Designing a minibinder against chemotaxis protein CheW

Target sequence: MADITTLSDLVDQPFRLLQELDRRCRQAAAGRQQEATLETGDEWVGVGMRMGEHNILVPREEVREVLPMPDLARVPGARAWLLGLANVRGQLLSVVDLRQLGGGESTPLDRRSRVIAVKHPEIPAGLLVSEVRGFRRFQSDEAVDEANDELGAEFRPFVRGAFRRGEEYWTVLSFRDLVESQLFLQAAQ

Starting binder: MSELLAALLPGAMGHIYRLRRIQRRWYEENGGRPPTNEEVDRLAEQIPDPEFREIFKKLFKKQ

Backbone model:
């Protein structure tokens, strides 16, 4: 009886499913023993940041860079949360307040605020957050089920998992999927 | 995205896509060299909306 967790139990939690598949692959390799090379492949790494009072994590491969707020050109007729356009080394970014995009209050601008340039092959976008907390590493045993609508209903389709460490709760958001979404594209309606 | 597809996007998003496409195409065709201010003026002629034309110039002209 090697493992009673059924993969079908995780079909609606792709982050947990990927973790479980990785764990099973390592466990199968260890069972063969002749060529066992232990790997530390159960660590998860992302960029930690704050949106309002919430701790969020973004997969590190989805972050191109972290910028201070650039000079912006306002966009006529756009929603309030499309803060403007910026030229960042010849690339035209749409800069959006992440918190307002989700229906919350505007993010105060201060010296801790940062714009996250999203790594995306087609959509140059920046998302304003309250603070960047640096790279964060979590072990698979720190993964927890997502709290219901912790960040609100608008972000639910983009939540990919969660971690708990002590009193801190961290929600994983896909920024790549967010900037592709109808929610984001409505910025100029 | 083609000019026709950009025209189908609602509101200012279509304008933003046009600005992006103009800038991206210029860089691809010119080996990554930023346009001169005269070249920015010429590129901006492709932008029918005068407010977005001025936004393009403000974003891409050198001081």
């Amino acid at each position: 009886m090697a493992d009673i967790t059924t993969l079908s139990d995780l079909v609606d939690q792709p982050f947990r499913l990927l973790q479980e598949l990785d764990r099973r692959c390592r466990q199968a390799a260890a069972g063969r023993q002749q060529e066992a090379t232990l790997e530390t492949g159960d660590e998860w790494v992302g960029v930690g940041m704050r949106m309002g009072e919430h701790n969020i994590l973004v997969p590190r491969e989805e972050v191109r860079e972290v910028l201070p707020m650039p000079d912006l050109a306002r966009v006529p007729g756009a929603r309030a949360w499309l803060l403007g356009l910026a030229n960042v080394r010849g690339q035209l970014l749409s800069v959006v307040d992440l918190r307002q995009l989700g229906g919350g209050e505007s993010t105060p601008l201060d010296r801790r605020s940062r714009v996250i340039a999203v790594k995306h092959p087609e959509i140059p976008a920046g998302l304003l957050v309250s603070e960047v907390r640096g790279f964060r590493r979590f072990q698979s045993d720190e993964a927890v089920d997502e709290a219901n609508d912790e960040l609100g209903a608008e972000f639910r389709p983009f939540v990919r998992g969660a971690f708990r460490r002590g009193e801190e709760y961290w929600t994983v958001l896909s920024f790549r999927d967010l900037v592709e979404s109808q929610l984001f594209l409505q910025a100029a309606q | 995205m083609s000019e026709l597809l950009a025209a189908l996007l609602p509101g200012a998003m279509g304008h933003i896509y046009r600005l992006r496409r103009i800038q991206r195409r210029w860089y691809e065709e010119n080996g990554g060299r930023p346009p001169t201010n005269e070249e920015v003026d010429r590129l901006a002629e492709q932008i029918p909306d005068p407010e977005f034309r001025e936004i393009f110039k403000k974003l891409f002209k050198k001081q």

All structures and binding effects here come from computation, and none has been measured.

1. Mutating the binder's I16->L gives a variant that underperforms the starting design in silico by a wide margin. I16 sits in helix 2, against target V75 and L85, and with leucine there the binder has no reliable modelled placement. The two side chains are equally large and similarly hydrophobic, so the site probably cares about shape. The starting design remains the incumbent.

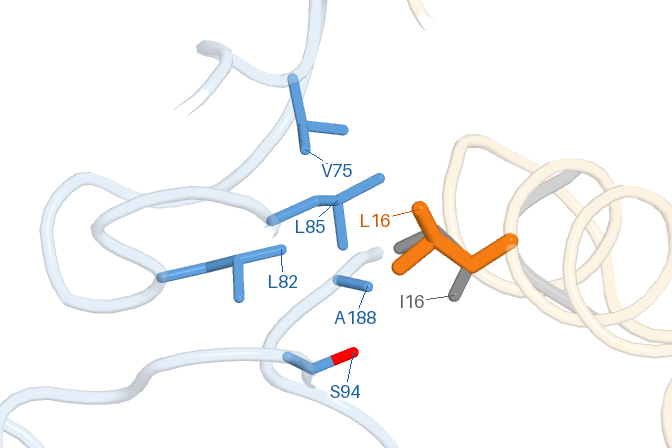
I16->L beside target V75, L82 and L85, with the old side chain in gray, the new one in orange and the target's residues in blue. These views use one predicted model apiece and draw its polar contacts as dashes; only those that persist from model to model count as bonds in the text.

2. With L59->F, in helix 4, the variant underperforms in silico. The binder's L59 nestles among target A73, L85, A86 and L92, and its backbone hydrogen-bonds to target N87. The mutant's position on the target is too uncertain to read contacts from, but a flat, rigid ring may fit this patch less well than leucine. L59 stays.

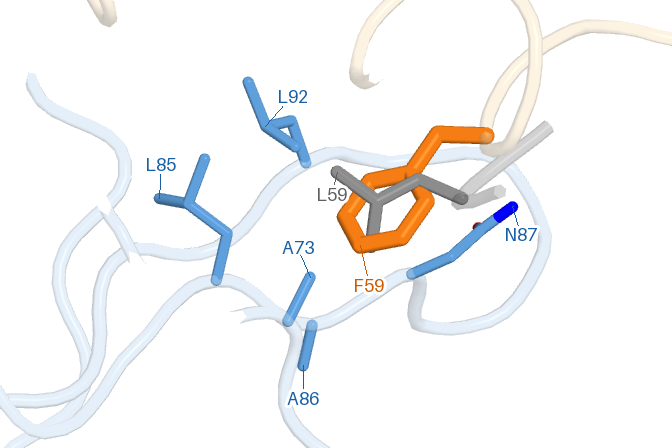
L59->F with target A73, L85, A86, N87 and L92.

3. Next come A12->T, R20->Y and F52->N, which together underperform the incumbent in silico. In the incumbent, A12 touches target A188 and shares a backbone hydrogen bond with it, R20 lies against target P124, and F52 in helix 4 covers target V75 and P76. No trustworthy complex emerges for the variant. Putting a small amide on a hydrophobic surface is a plausible cost, though any of the mutations could be responsible. None is kept.

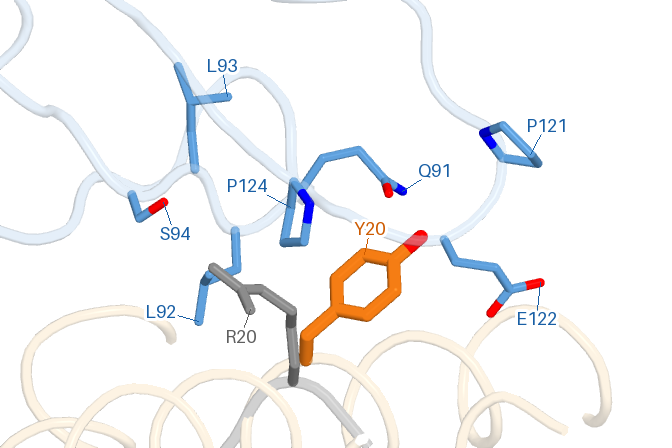
R20->Y near target L92, E122 and P124.

4. The combination M13->V, R20->L and F52->L heavily underperforms in silico. The incumbent's M13 reaches from helix 2 to target L185 and A188, and valine is much shorter. The other mutations remove a charge beside target P124 and an aromatic ring from target V75 and P76. Again the binder's placement is unresolved, so the loss cannot be traced to particular contacts, and the incumbent stands.

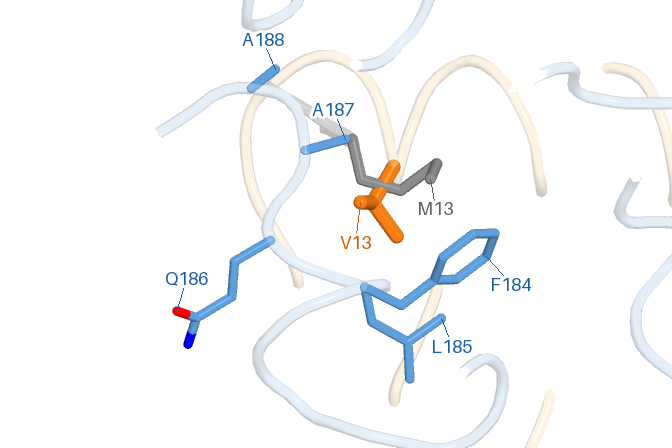
M13->V beside target F184, L185, A187 and A188.

5. R20->Q on its own outperforms the incumbent in silico, and by a lot. Arginine only rests against target P124, whereas glutamine contacts both target L92 and P124 and hydrogen-bonds to the backbone of each. The binder's F60 also picks up target G90. A likely explanation is that the amide, which can both donate and accept hydrogen bonds, has the right reach to bridge these backbone segments. The tyrosine and leucine tried earlier have no such group. This variant becomes the incumbent.

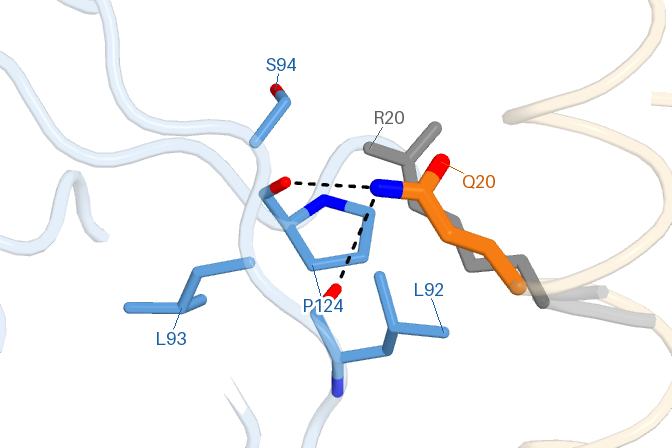
R20->Q with target L92, L93, S94 and P124.

6. A variant carrying P10->G, A12->P and Y17->F outperforms the new incumbent in silico. In the loop before helix 2, P10 touches target Q189, while G10 has no lasting contact. P12 keeps alanine's contact with target A188 and adds target A78 and A187. F17 meets target L185 just as tyrosine does. The binder also shifts, and its R24 loses a salt bridge to target E122. Proline is often comfortable at the start of a helix, and its ring may suit these small alanines, but no mutation can be credited separately. All three carry forward.

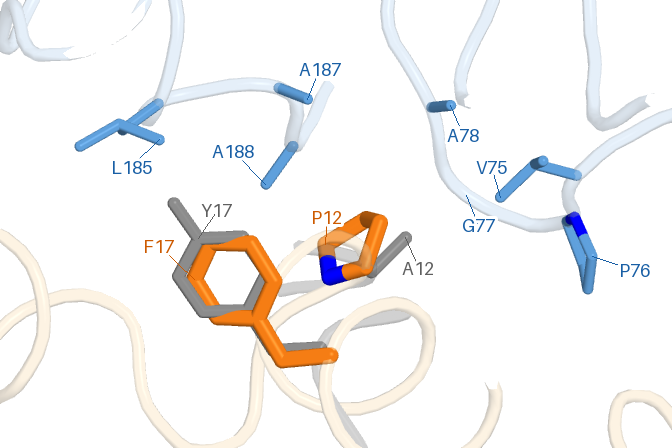
A12->P and Y17->F with target A78, L185, A187 and A188.

7. Combining M13->V, I16->L and F60->L makes the design underperform sharply in silico. The incumbent's M13 spans target F184, L185 and A187, of which valine reaches only A187. L16 keeps target V75 and L85 and adds L82. In helix 4, L60 retains target L92 but gives up the ring's contacts with N87 and G90. The binder moves, with its Q23 and F56 gaining target L92, its L19 losing it, and its R24 bonding to the backbone of target E122. I16->L is costly even alone, so the other mutations are hard to judge. All are dropped.

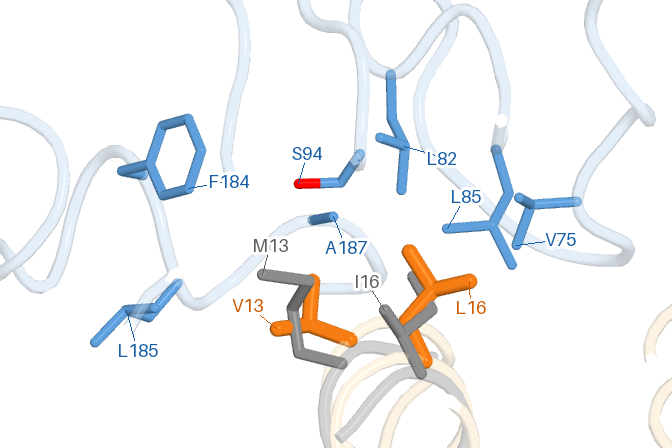
I16->L and M13->V among target V75, L82, L85, F184, L185 and A187.

8. The variant with L5->R, I16->V and L59->F also strongly underperforms in silico. L5 in helix 1 leans on target L185, while arginine only grazes target Q182, and the binder's M1 takes up contact with L185. V16 still meets target V75 and L85. F59 keeps leucine's neighbors but loses the backbone hydrogen bond to target N87. The binder's Q23 and F60 both leave target G90, although Q23 gains a bond to the backbone of target L92. The lost hydrophobic contact and the disturbance around position 59 could both contribute. The incumbent is unchanged.

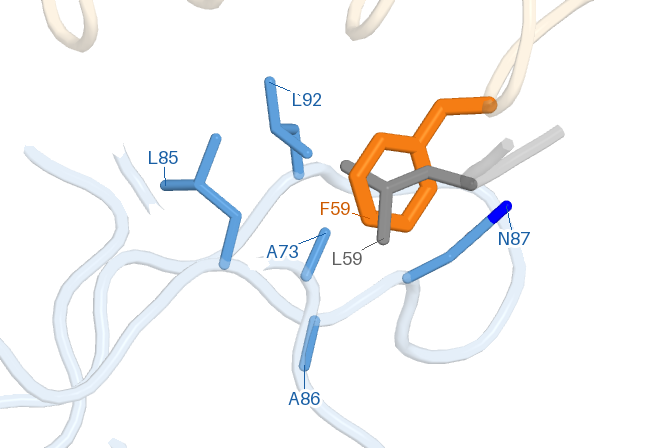
L59->F surrounded by target A73, L85, A86, N87 and L92.

9. A single mutation, I16->M, underperforms the incumbent in silico by a large amount. Methionine keeps target L85 and extends to L82 and S94, but lets go of target V75, which the binder's P12 now touches. Further along helix 2, L19 loses target L92, and Q20 loses its hydrogen bonds to the backbone of target L92 and P124. Taken with the leucine and valine variants, this suggests that isoleucine's particular size and branching help seat the helix. I16 is retained.

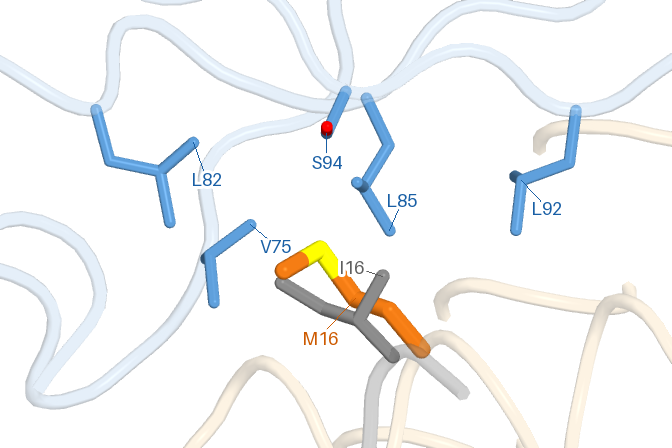
I16->M with target V75, L82, L85, L92 and S94.

10. Together, S2->L, R21->D and F60->M outperform the incumbent in silico. S2 in helix 1 has no consistent partner, whereas L2 lies against target P124. Position 21 makes no stable target contact with either charge. M60 holds target L92 but not N87 or G90, much like the earlier leucine. Elsewhere in the binder, L5 gains target I123, Q23 gains target L92 as L19 loses it, and I16 trades target L85 for L82. Extra hydrophobic contact from helix 1 is a reasonable explanation, though the mutations are not tested separately. This is the new incumbent.

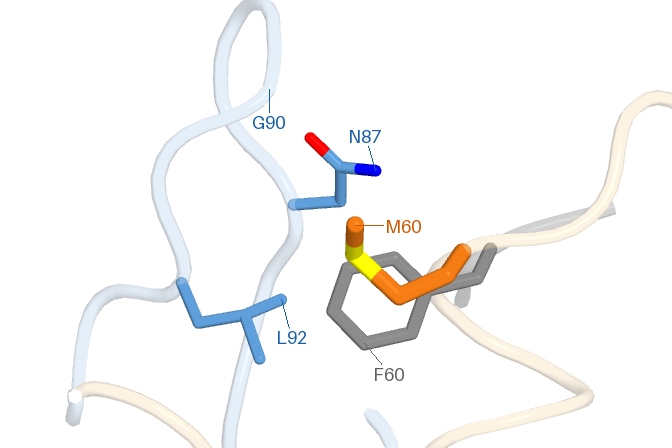
F60->M next to target N87, G90 and L92.

11. L4->V, L9->H and F56->Y yield a variant that underperforms in silico. In the incumbent, L4 contacts target L18, L9 in the following loop contacts target P14 and L185, and F56 in helix 4 contacts target L92. V4 and Y56 have no persistent partners, and H9 merely brushes L185. The binder's I16 regains target L85, but P12, M13 and F17 lose target A187, F184 and I123, respectively. Shorter or more polar side chains seem to cover these nonpolar surfaces less well. The mutations are discarded.

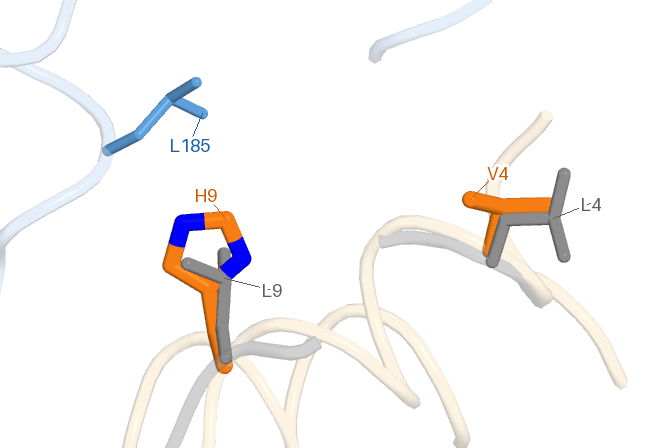
L9->H and L4->V with target L185, the old binder being superimposed on the new pose.

12. With M1->K, P12->M and R24->W, the design drastically underperforms in silico. M1 lies against target L18 and E122, while K1 offers only a backbone hydrogen bond to E122. M12 keeps target G77, A78 and A188 but exchanges A187 for V75. In this incumbent, R24 has both a salt bridge to target E122 and a hydrogen bond to its backbone, and tryptophan makes neither. The binder's M13 also loses target F184, and I16 slides from target V75 and L82 to L85. Both the lost charge pairing and crowding at position 12 may matter. Nothing carries forward.

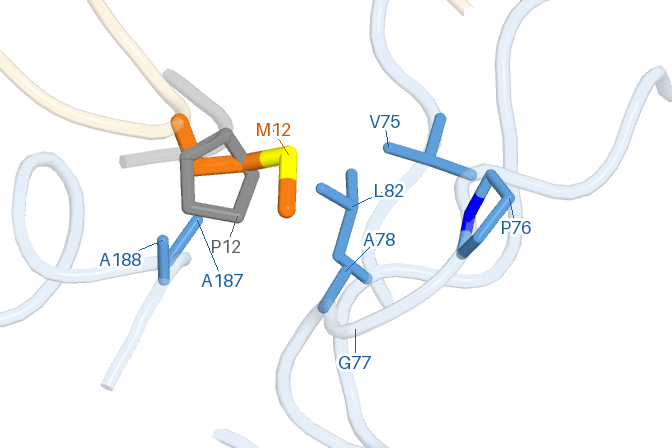
P12->M with target V75, G77, A78, A187 and A188.

13. E51->D performs about level with the incumbent in silico. This helix 4 residue touches target P76 before and after the mutation. Aspartate keeps the negative charge and is one methylene shorter, so the extra length appears to matter little here. The incumbent keeps E51.

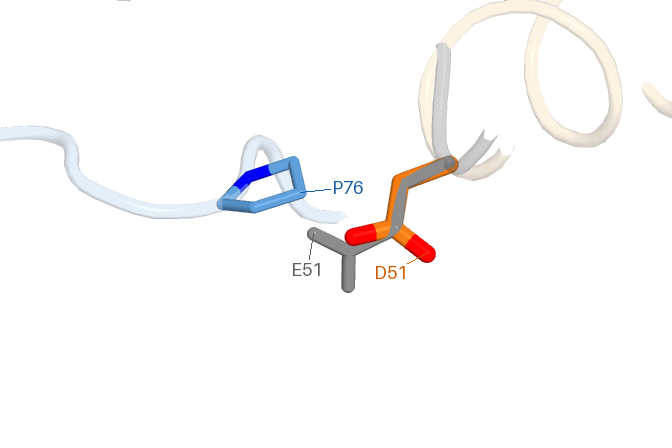
E51->D beside target P76.

14. Trimming L59->A causes the variant to underperform in silico. Leucine's snug fit against target A73, L85, A86 and L92, with its backbone bond to N87, gives way to glancing contacts with A73, N87 and L92. The binder's I16 gains target L85, but P12 loses target G77, F17 loses target I123, and R24 loses its bond to the backbone of target E122. Since phenylalanine also falls short, the patch seems to favor a medium-sized aliphatic side chain. Leucine remains.

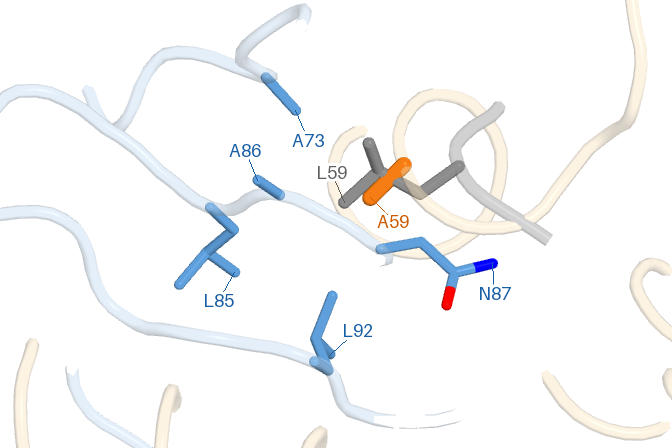
L59->A facing target A73, L85, A86, N87 and L92.

15. In silico, the set P12->K, L19->E and Y27->H underperforms the incumbent. K12 keeps target G77 and A78, adds V75 and hydrogen-bonds to the backbone of target P76, but abandons A187 and A188. E19, like leucine, only skims target L85 and L92, though it brings a charge near them. H27 loses tyrosine's contact with target G90. The binder's F52 and I55 both come off target P76, and I16 swaps target V75 for L85. The new hydrogen bond apparently cannot make up for the lost packing, and the incumbent holds.

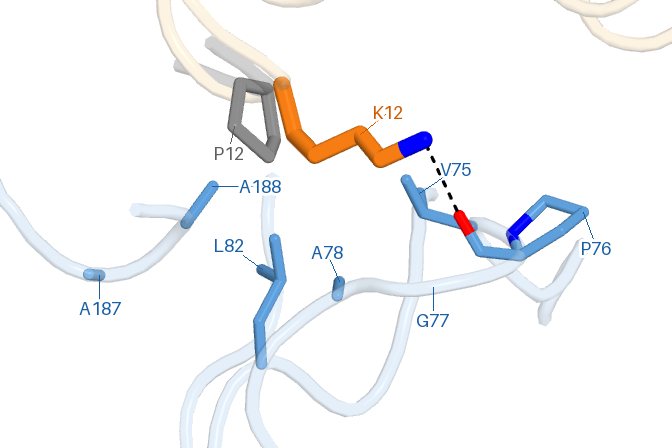
P12->K with target V75, P76, G77, A78, A187 and A188.

16. M13->I, L19->W and Y27->W together underperform in silico, with a steep drop. Like valine, I13 keeps target A187 but loses F184 and L185. W19 makes firmer contact with target L85 than leucine does, while W27 leaves target G90. The binder's I16 gains target L85, but P12 loses target A187 and F52 loses target V75. Methionine's long, unbranched chain may be needed to reach the target's C-terminal helix, although position 13 is never mutated alone. The incumbent is retained.

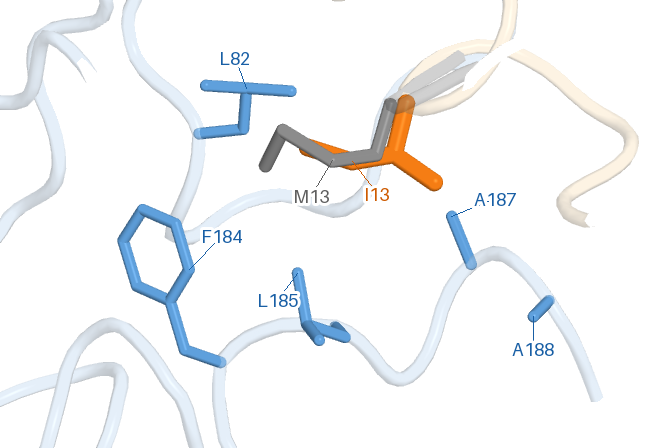
M13->I near target F184, L185, A187 and A188.

The best design overall is variant 10, which carries S2->L, P10->G, A12->P, Y17->F, R20->Q, R21->D and F60->M. It far outperforms the starting design in silico, and its interface is predicted with confidence.

Final binder: MLELLAALLGGPMGHIFRLQDIQRRWYEENGGRPPTNEEVDRLAEQIPDPEFREIFKKLMKKQ

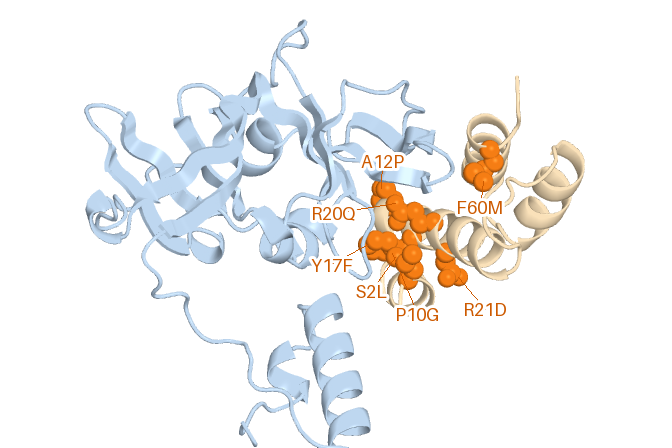
The whole final complex, with CheW in pale blue, the binder in pale orange and the side chains that differ from the start as orange spheres.

Against CheW, the predictions favor closely fitted hydrophobic side chains supported by a few polar contacts. The clearest preferences come from single mutations in the binder. Position 16 favors isoleucine, near target V75, L82 and S94. Position 20 favors glutamine, bonding to the backbone of target L92 and P124. Position 59 favors leucine, on the patch formed by target A73, L85, A86 and L92.

The remaining preferences are less certain, because they rest on combined mutations or modelled contacts alone. They point to a compact proline at 12 against target G77, A78, A187 and A188, a long methionine at 13 reaching target F184 and L185, and phenylalanine at 17 beside target I123 and L185. Hydrophobic residues at the binder's N-terminus cover target P14, F15, L18, I123 and P124. The binder's Q23 and Y27 meet target G90, and its R24 pairs with target E122. In helix 4, F52 and I55 cover target P76, and F56 and M60 rest on target L92, while position 51 accepts either acidic residue.

The predictions argue against even conservative swaps at 16, and against a ring or a much smaller side chain at 59. More tentatively, they disfavor short branched residues at 13, long ones at 12, and polar or charged replacements for the hydrophobic residues that face the target.